Client: The target is an SCP2 domain-containing protein: MTKQELVAKMQENQAWLPGKTVKLDFGGDEGAVLLDGKNNQVSESGDGAADTTIKVSWADWEAMANGQLDGMTAFMTGKLKVEGDMSNAMQLQGVLAKLR

The starting antibody Fv is: VH: QVQLQQSGPRLVRPSQTLSLTCAISGDSITAKYLIWSWIRQSPSRGLEWLGRTFYVEGWYNDYAVSVKSRITVNPDTSRNQFTLQLNSVTPEDTALYYCARAQLKDYKILFVYWGQGTLVTVSS VL: QSALTQPASVSGSPGQSITISCTGTSSDIGSGMLISWYQQHPDKAPKVLLYDVSKRPSGVSSRFSGSKSGNTASLTISGLQAEDQADYHCSSRISSSQPVFGGGTKLTVL

Predicted structure:
């Protein structure tokens, strides 16, 4: 799955938290995705702040999306990092489960 | 139900290795989302997290920067216990040492179960 | 030195309310970081008093409440009682998910 395909799937499934912004930052050349619950939009993100930033490599993200790595395991092993409002990361788990 | 029982020497000479054991009953050391930790306490520094071990399709370790070069935390599945080794100790390592079980739930870590504590003195 | 700063001691009389502060940087406590509080009586291990800033485990009195504003978390004990005399520790995590504790506050009930 490409990042563009991910953005389209997330937009179709309304994969955001109403009134909040969450950035998925894959790092390096993989860039980031913004889940914009203020504008009801998913976009490829550049530089910019969000209420919550989730940092995870694209490979680890794919493992999570395939059910091969759960989010809490990724967090405890350091593969996933959360910056900003932690409560948004907790709520987003349920929203992202819809993509599976 | 869940109990953590500590053992090990209470006096260690400077430059030697501090070694403590924490025996677990009521849980398996390989249980998912459980984290087996060492925390120490001194009057000058309060509670200080030292490191942890946990099992997720293999063993992981994680150590505080302040002790990372000197610490090892080793699990022993056959005895359902884990050990602390702290090398090259100085009097500043004198403290009350606790083992503790943390549980990861909803991206938070809480230390609900603690061992009884072991006061270790580092002195000639 | 601890990354989270607490006053070394606080005192109060029975029936009063007291507040213990825990101050860090925005990366330690700021918007979204979750704070836990531990109570420790003499010669005992710490026990969870509050988690997620303000949530109480089963069995913890409603006299204990928590809040957070800016880079400061606060533990408030209302209706102070003699058994509240203890050490109180705040805890958060650093960016690598490692836990960190404040320096601790000794509460004396006069």
């Amino acid at each position: 799955m490409t990042k563009q395909e991910l953005v389209a799937k997330m937009q179709e499934n309304q994969a955001w938290l109403p009134g909040k912004t969450v950035k998925l930052d894959f790092g390096g050349d993989e860039g980031a995705v913004l889940l914009d619950g203020k504008n009801n939009q998913v976009s490829e993100s550049g530089d910019g702040a969000a209420d919550t930033t989730i940092k995870v490599s694209w490979a680890d993200w794919e493992a999570m999306a395939n059910g091969q790595l759960d989010g809490m395991t990724a967090f405890m092993t350091g593969k996933l990092k959360v910056e900003g409002d932690m409560s948004n990361a907790m709520q987003l788990q349920g929203v992202l489960a819809k993509l599976r | 139900q869940v109990q953590l029982q500590q053992s090990g020497p209470r006096l260690v000479r400077p430059s030697q290795t501090l070694s403590l054991t924490c025996a677990i009953s009521g849980d398996s050391i390989t249980a998912k989302y459980l984290i087996w930790s060492w925390i120490r306490q001194s009057p000058s520094r309060g509670l200080e997290w030292l490191g942890r071990t946990f099992y997720v399709e293999g063993w992981y370790n994680d150590y505080a920067v302040s002790v990372k070069s000197r610490i090892t935390v080793n699990p022993d599945t056959s005895r359902n216990q884990f050990t602390l080794q702290l090398n090259s100790v100085t009097p500043e390592d004198t403290a009350l040492y606790y083992c503790a079980r943390a549980q990861l739930k909803d991206y938070k870590i809480l230390f609900v179960y603690w061992g009884q504590g072991t006061l270790v003195t580092v002195s000639s | 030195q601890s990354a989270l700063t607490q006053p070394a001691s606080v005192s109060g009389s029975p029936g009063q309310s007291i507040t213990i502060s825990c101050t860090g940087t925005s990366s330690d406590i700021g918007s979204g970081m979750l704070i836990s509080w531990y109570q420790q009586h003499p010669d005992k291990a710490p026990k969870v008093l509050l988690y997620d800033v303000s949530k109480r485990p089963s069995g913890v009195s409603s006299r204990f409440s928590g809040s957070k504003s800016g880079n400061t978390a606060s533990l408030t004990i209302s209706g102070l009682q003699a058994e509240d005399q203890a050490d109180y520790h705040c805890s958060s995590r650093i960016s690598s998910s490692q836990p960190v504790f404040g320096g601790g506050t000794k509460l004396t009930v006069l």

Consultant: Every structure and change in binding here is predicted, not measured.

Client: The first design takes VL serine 31 to threonine and VL leucine 34 to tyrosine, numbering sequentially along each chain. The serine grazes the target's Gly84 and Asp85; the leucine rests on its Met86. Claim: this beats the start. Agree or disagree?

Consultant: Disagree; predicted binding is about equal. Tyrosine still covers target Met86, while new hydrogen bonds to the target's Val82 and Phe75 may offset one lost at Met86. The start remains the incumbent, our best so far and the base for further mutations. From here, residues without VH or VL are the target's.

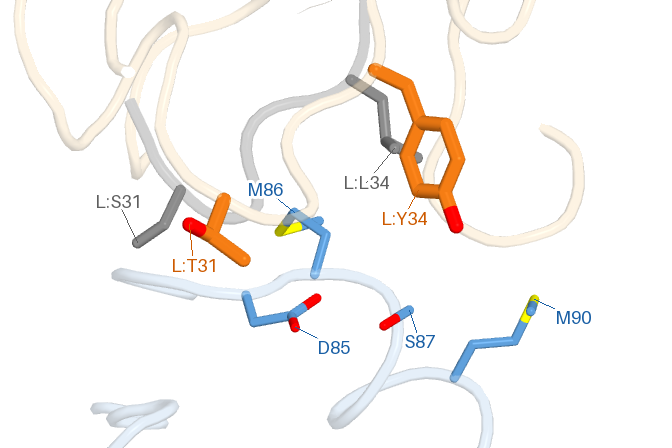
VL serine 31 to threonine and leucine 34 to tyrosine, old side chains gray and new orange, with target Asp85, Met86, Ser87 and Met90 in blue. Each close-up shows one of several predicted models, with close polar atoms joined by dashes; the discussion ignores those that don't recur across predictions.

Client: Next come VH aspartate 106 to glycine, VH tyrosine 107 to threonine and VL glycine 32 to tyrosine. The aspartate contacts Met90, the tyrosine lies among Met72, Phe75, Met86 and Met90 and hydrogen-bonds to Gln93, and the glycine bonds to Met86's backbone. True or false: this costs binding.

Consultant: True, predicted binding falls. No reliable pose emerges, so blaming the missing ring is only a guess.

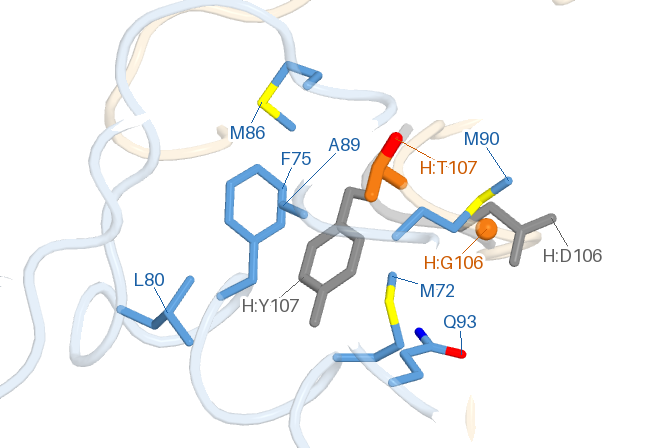
VH aspartate 106 to glycine and tyrosine 107 to threonine, with target Met72, Phe75 and Met90.

Client: Take VL leucine 34 to valine and VL arginine 93 to tyrosine. Both originals contact Met86, and the arginine also meets Phe75. Is binding tighter?

Consultant: No, it is essentially unchanged in the prediction. Valine only brushes Met86, and VL Gly32 loses its backbone bond. The tyrosine misses Phe75 but covers Met86, perhaps compensating.

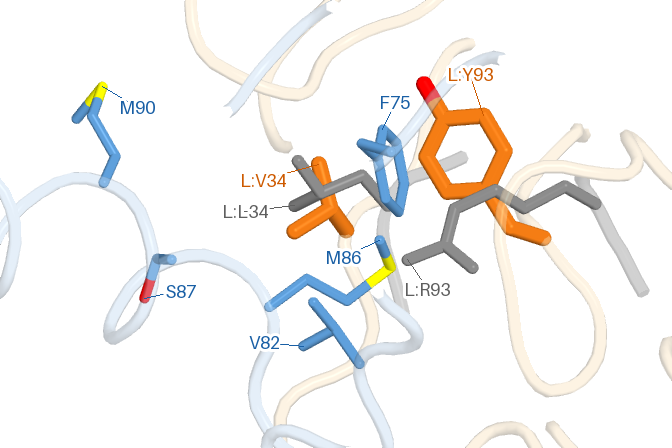
VL leucine 34 to valine and arginine 93 to tyrosine, with target Phe75 and Met86.

Client: Consider VH tyrosine 107 to tryptophan and VL arginine 93 to leucine, both originally against Phe75 and Met86. I claim a better binder. Agreed?

Consultant: Agreed, it is predicted to bind better and becomes the incumbent. Tryptophan gives up Met86 and the Gln93 hydrogen bond but reaches Leu80 and Val82; leucine keeps Phe75. VL Ser95 and VL Ser97 gain bonds to the target backbone, while VL Gly32 loses its own and VH Lys32 loses its Asp70 salt bridge. A larger ring and an uncharged neighbor plausibly suit this greasy patch, though their contributions cannot be separated.

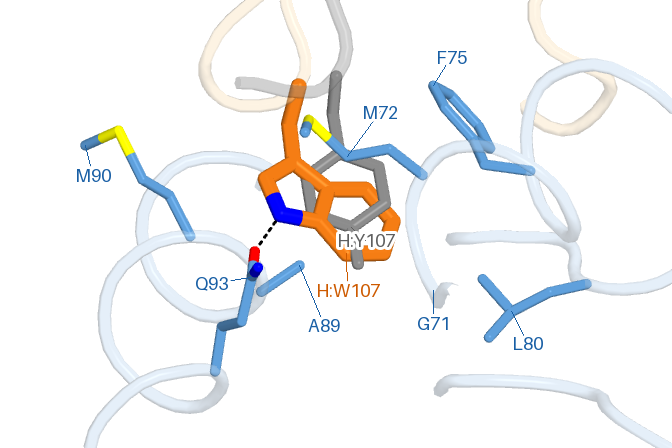
VH tyrosine 107 to tryptophan, with target Met72, Phe75, Leu80 and Met90.

Client: Now VH isoleucine 35 to valine and VH arginine 52 to asparagine. The isoleucine presses on Met76, which the arginine skims. True or false: binding suffers.

Consultant: True, modelled binding drops. Valine hardly reaches Met76, asparagine makes no lasting contact, and the recently gained VL hydrogen bonds disappear. Shorter side chains probably cover Met76 less well, although VH Val56 now meets it.

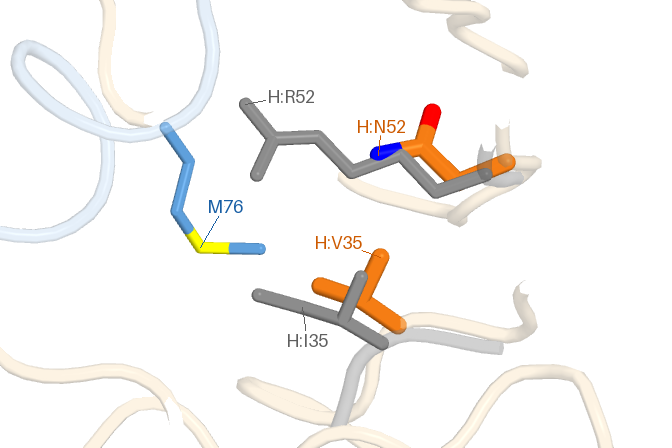
VH isoleucine 35 to valine and arginine 52 to asparagine, with target Met76.

Client: What about VH tyrosine 60 to leucine, VH leucine 104 to serine and VL serine 95 to isoleucine? The tyrosine contacts Thr77, the leucine Met72 and Met76, and the serine Val82's backbone. Does this bind more tightly?

Consultant: No; expected binding is weaker. Isoleucine keeps the backbone bond and adds contact from Lys81 to Glu83, but VH Leu60 scarcely reaches Thr77. VH Ser104 still meets both methionines, though a small polar group likely suits them poorly.

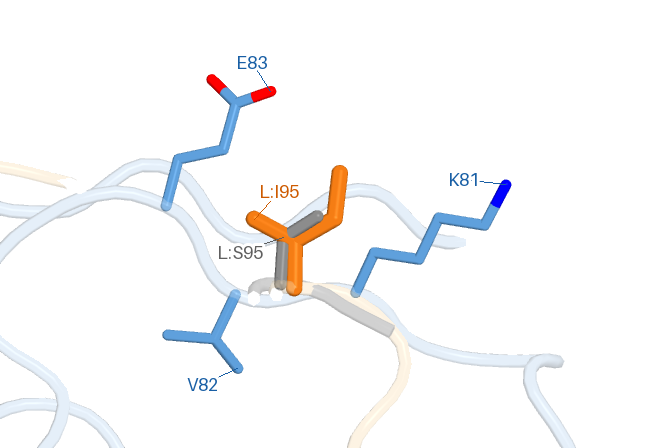
VL serine 95 to isoleucine, with target Lys81, Val82 and Glu83.

Client: In VH, take phenylalanine 54 to valine, tryptophan 107 to proline and lysine 108 to tyrosine. The phenylalanine covers Met76 and Thr77, the tryptophan fills the patch around Phe75, and the lysine has no stable partner. True or false: some binding goes.

Consultant: True, binding is predicted to weaken. Valine just grazes Met76, and neither proline nor tyrosine holds the target. Removing aromatic surface from the interface is the likely cost.

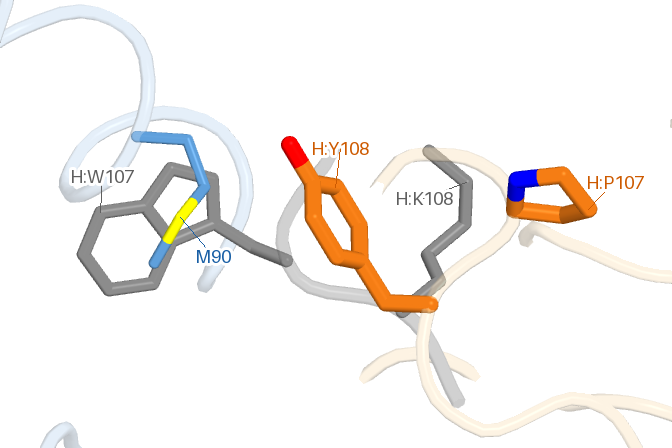
VH tryptophan 107 to proline and lysine 108 to tyrosine, with target Met90 and the old binder overlaid on the new pose.

Client: Try VH tryptophan 107 to lysine, in that same patch, and VL leucine 34 to glutamine, on Met86. Claim: this beats the incumbent. Agree?

Consultant: Disagree; it is predicted to bind worse. The pose shifts, lysine retains only Met90 and Gln93, and glutamine skims Met86. Lysine's hydrogen bond to Gln93 apparently cannot replace broad hydrophobic contact.

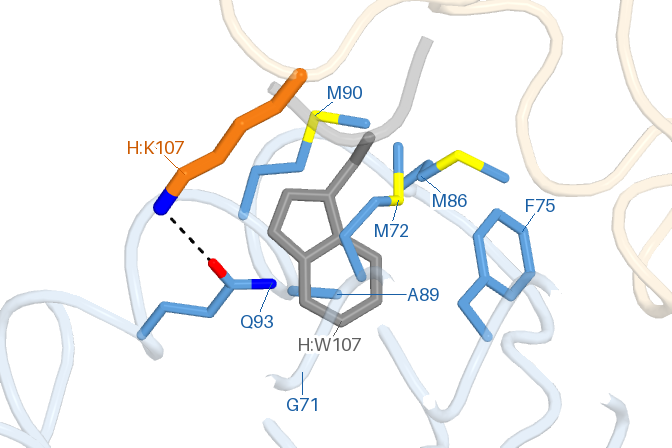
VH tryptophan 107 to lysine, with target Phe75, Met90 and Gln93.

Client: Next are VH leucine 104 to methionine, VL leucine 34 to tyrosine and VL isoleucine 35 to valine. The first sits on Met72 and Met76, the second on Met86, and the third has no lasting target contact. Is binding tighter?

Consultant: Yes, predicted binding tightens, making this the incumbent. Methionine adds Phe75, tyrosine keeps Met86, valine stays clear, and the VH Lys32 salt bridge returns. Flexible methionine may mold better to this nonpolar surface, but no mutation is tested alone.

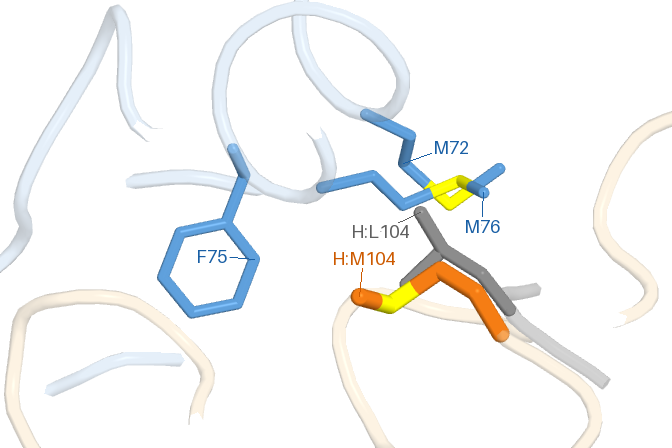
VH leucine 104 to methionine, with target Met72, Phe75 and Met76.

Client: Consider VH aspartate 106 to glutamate, VL leucine 93 to phenylalanine and VL serine 97 to phenylalanine. The aspartate meets Met90; the others contact Phe75, the serine also bonding to its backbone. True or false: this sacrifices binding.

Consultant: True, computed binding declines. Glutamate keeps Met90, VL Phe93 disengages, and VL Phe97 meets Phe75 and Met76 without the hydrogen bond. The bond to Val82 also goes, suggesting the rings crowd this loop.

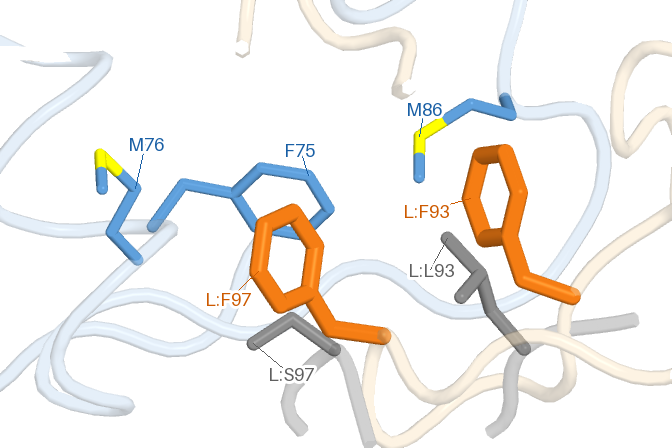
VL leucine 93 and serine 97 to phenylalanine, with target Phe75, Met76 and Met86.

Client: In VH, take isoleucine 35 to tyrosine, phenylalanine 54 to valine and aspartate 106 to isoleucine. The first two lean on Met76, the third on Met90. Does this bind more tightly?

Consultant: No; predicted binding is far weaker. Disrupted packing around Met76 is conceivable, but without a trustworthy pose, contacts cannot explain it.

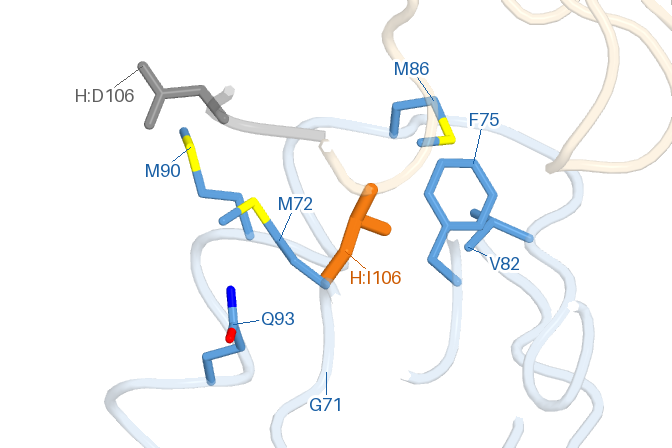
VH aspartate 106 to isoleucine, overlaid on the earlier design's pose, with target Met72, Met90 and Gln93.

Client: In VL, take tyrosine 34 to leucine, isoleucine 94 to aspartate and proline 99 to glutamine. Only the tyrosine steadily touches the target, at Met86. Claim: this is a better binder. Agree?

Consultant: Agree, modelled binding improves, and this becomes the incumbent. Leucine meets Met90, aspartate brushes Phe75, and glutamine stays clear. VH Arg52 and VH Ile109 settle against Met76 and VH Met104 adds Thr73, while the polar bonds to Asp70 vanish. The VL mutations may reshape their loops and reseat the binder.

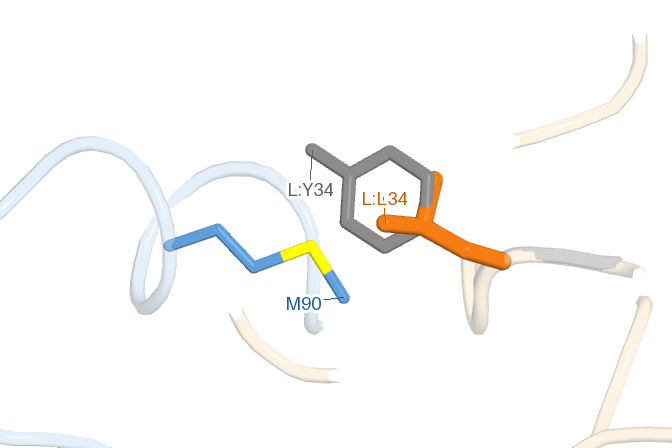
VL tyrosine 34 to leucine, with target Met90 and the old binder overlaid on the new pose.

Client: Now VH tyrosine 33 to tryptophan and VH tyrosine 60 to alanine. The former skims Asp70 and Thr73; the latter covers Thr77. True or false: binding is lost.

Consultant: True, and the predicted loss is large. Tryptophan gains contact with Asp70, but alanine cannot reach Thr77, which may matter more.

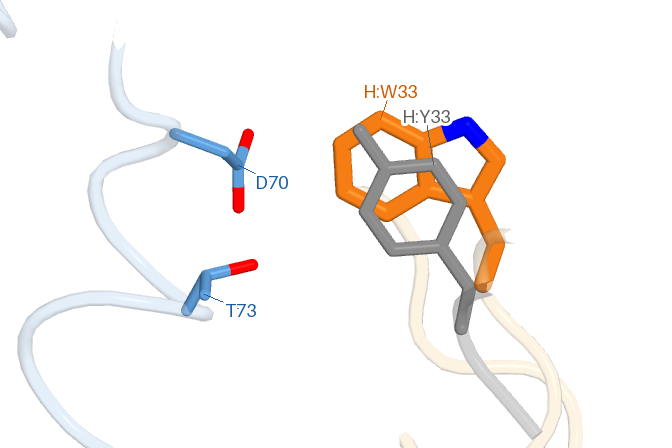
VH tyrosine 33 to tryptophan, with target Asp70 and Thr73.

Client: Try VH tyrosine 33 to asparagine, VH aspartate 106 to tyrosine and VL methionine 33 to valine. The tyrosine grazes Asp70 and Thr73, the aspartate grazes Met72, and the methionine spans Phe75 and Met86. Any tighter?

Consultant: No; expected binding is much weaker. Asparagine disengages, the new tyrosine only brushes Met90 and Gln93, and valine contacts Met90 instead. Losing methionine's reach across Phe75 and Met86 plausibly contributes.

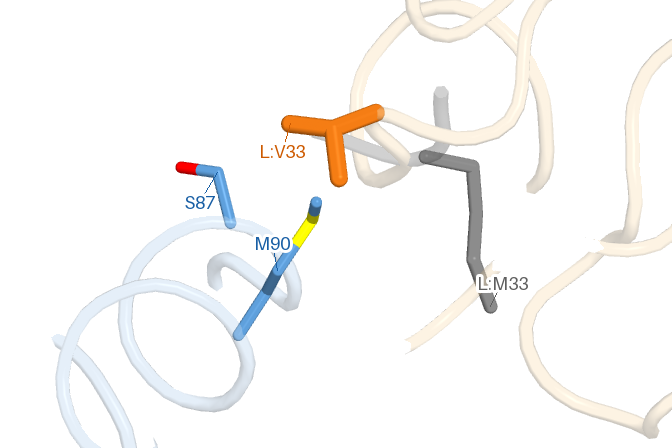
VL methionine 33 to valine, with target Ser87 and Met90 and the old binder overlaid on the new pose.

Client: Take VH tryptophan 107 to tyrosine, VL valine 35 to isoleucine and VL serine 95 to glycine. The tryptophan occupies the hydrophobic patch, the valine is off the interface, and the serine skims Phe75. I claim an improvement. Agreed?

Consultant: I disagree; it is predicted to bind far worse. Tyrosine meets Met72, Met90 and Gln93 but loses Gly71, Phe75, Met86 and Ala89. Isoleucine stays clear, and glycine bonds to Val82's backbone, while VL Ser31 loses its bond to Met86. The smaller ring and a looser loop may both contribute.

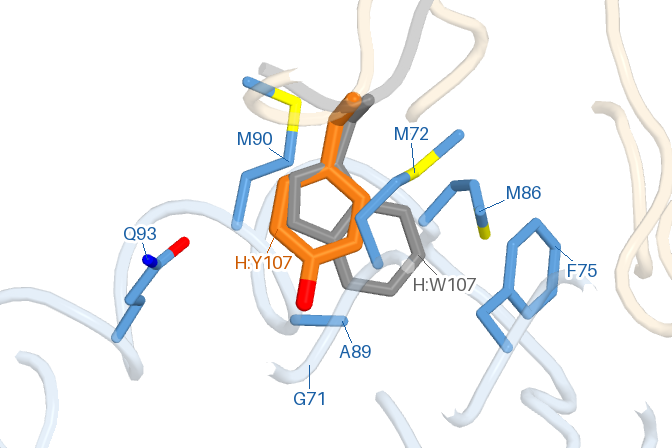
VH tryptophan 107 to tyrosine, with target Met72, Phe75, Met86 and Met90.

Client: Consider VH tyrosine 60 to serine and VL leucine 93 to valine. The tyrosine rests on Thr77; the leucine lightly touches Met72, Phe75 and Met76. True or false: this costs binding.

Consultant: True, computed binding falls sharply. Serine merely grazes Thr77, as valine does Phe75. Every smaller replacement for VH Tyr60 accompanies a loss, suggesting its ring matters, though it never changes alone.

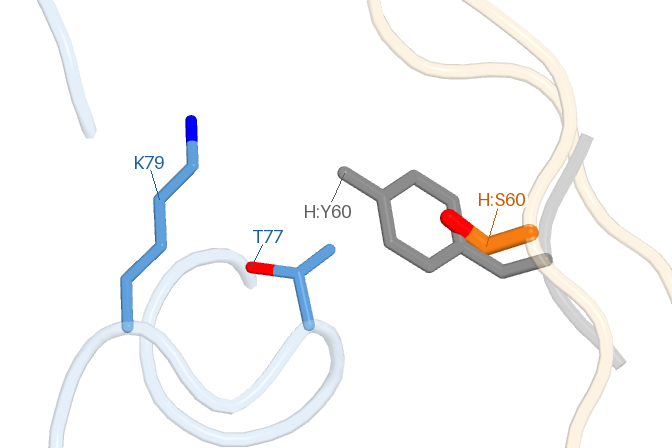
VH tyrosine 60 to serine, with target Thr77 and Lys79.

Client: What about VH isoleucine 35 to valine and VH tryptophan 107 to threonine? The isoleucine brushes Met76; the tryptophan nestles among Met72, Phe75, Met86 and Met90. Does this bind more tightly?

Consultant: No; predicted binding is far weaker. Valine loses Met76, threonine scarcely reaches Met72 and Met90, and VH Met104 loses Met72. Threonine is probably too small for the patch.

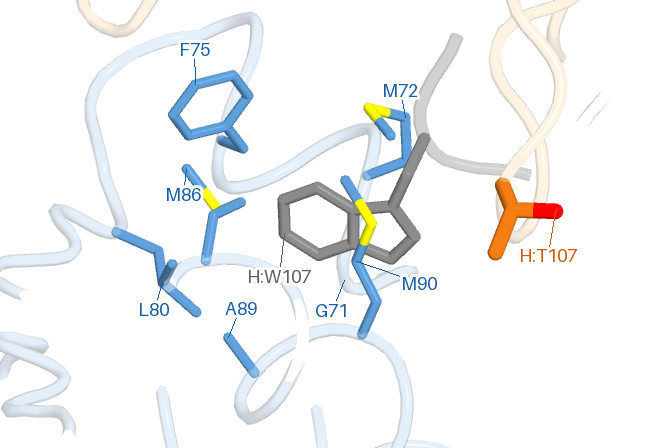
VH tryptophan 107 to threonine, with target Met72, Phe75, Met86 and Met90.

Client: Which design is best overall?

Consultant: The incumbent, predicted to bind far better than the start. It carries VH Met104 and Trp107, with VL Val35, Leu93, Asp94 and Gln99: VH: QVQLQQSGPRLVRPSQTLSLTCAISGDSITAKYLIWSWIRQSPSRGLEWLGRTFYVEGWYNDYAVSVKSRITVNPDTSRNQFTLQLNSVTPEDTALYYCARAQMKDWKILFVYWGQGTLVTVSS VL: QSALTQPASVSGSPGQSITISCTGTSSDIGSGMLVSWYQQHPDKAPKVLLYDVSKRPSGVSSRFSGSKSGNTASLTISGLQAEDQADYHCSSLDSSSQQVFGGGTKLTVL

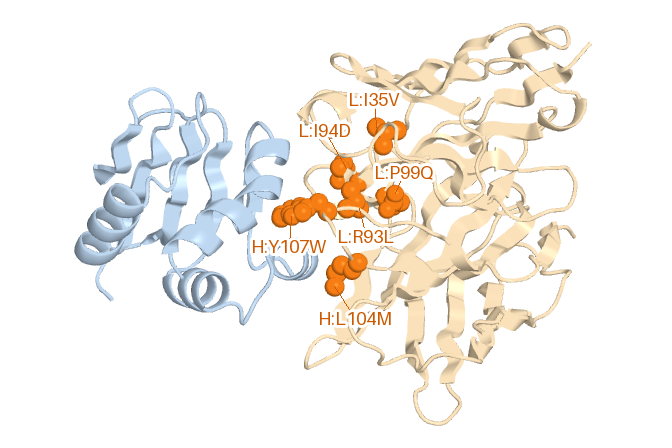
The whole final complex, target pale blue and binder pale orange, with side chains that differ from the start as orange spheres.

Client: What does this target want from a binder?

Consultant: The predictions favor broad hydrophobic coverage of its methionine-rich helical surface, though grouped mutations make each preference an inference. That means tryptophan at VH 107 among Met72, Phe75, Met86 and Met90, and aromatic rings at VH 54 and VH 60 over Met76 and Thr77. Flexible methionines suit VH 104, against Met72, Thr73 and Met76, and VL 33, against Phe75 and Met86. VH Arg52 and VH Ile109 help enclose Met76, and small VL Ser97 fits beside Phe75.

VL 34 appears to tolerate several hydrophobic residues, and polar bonds to Asp70 seem dispensable. The predictions disfavor small or charged residues at VH 107, shortened side chains around Met76 and Thr77, and bulky rings placed together at VL 93 and VL 97.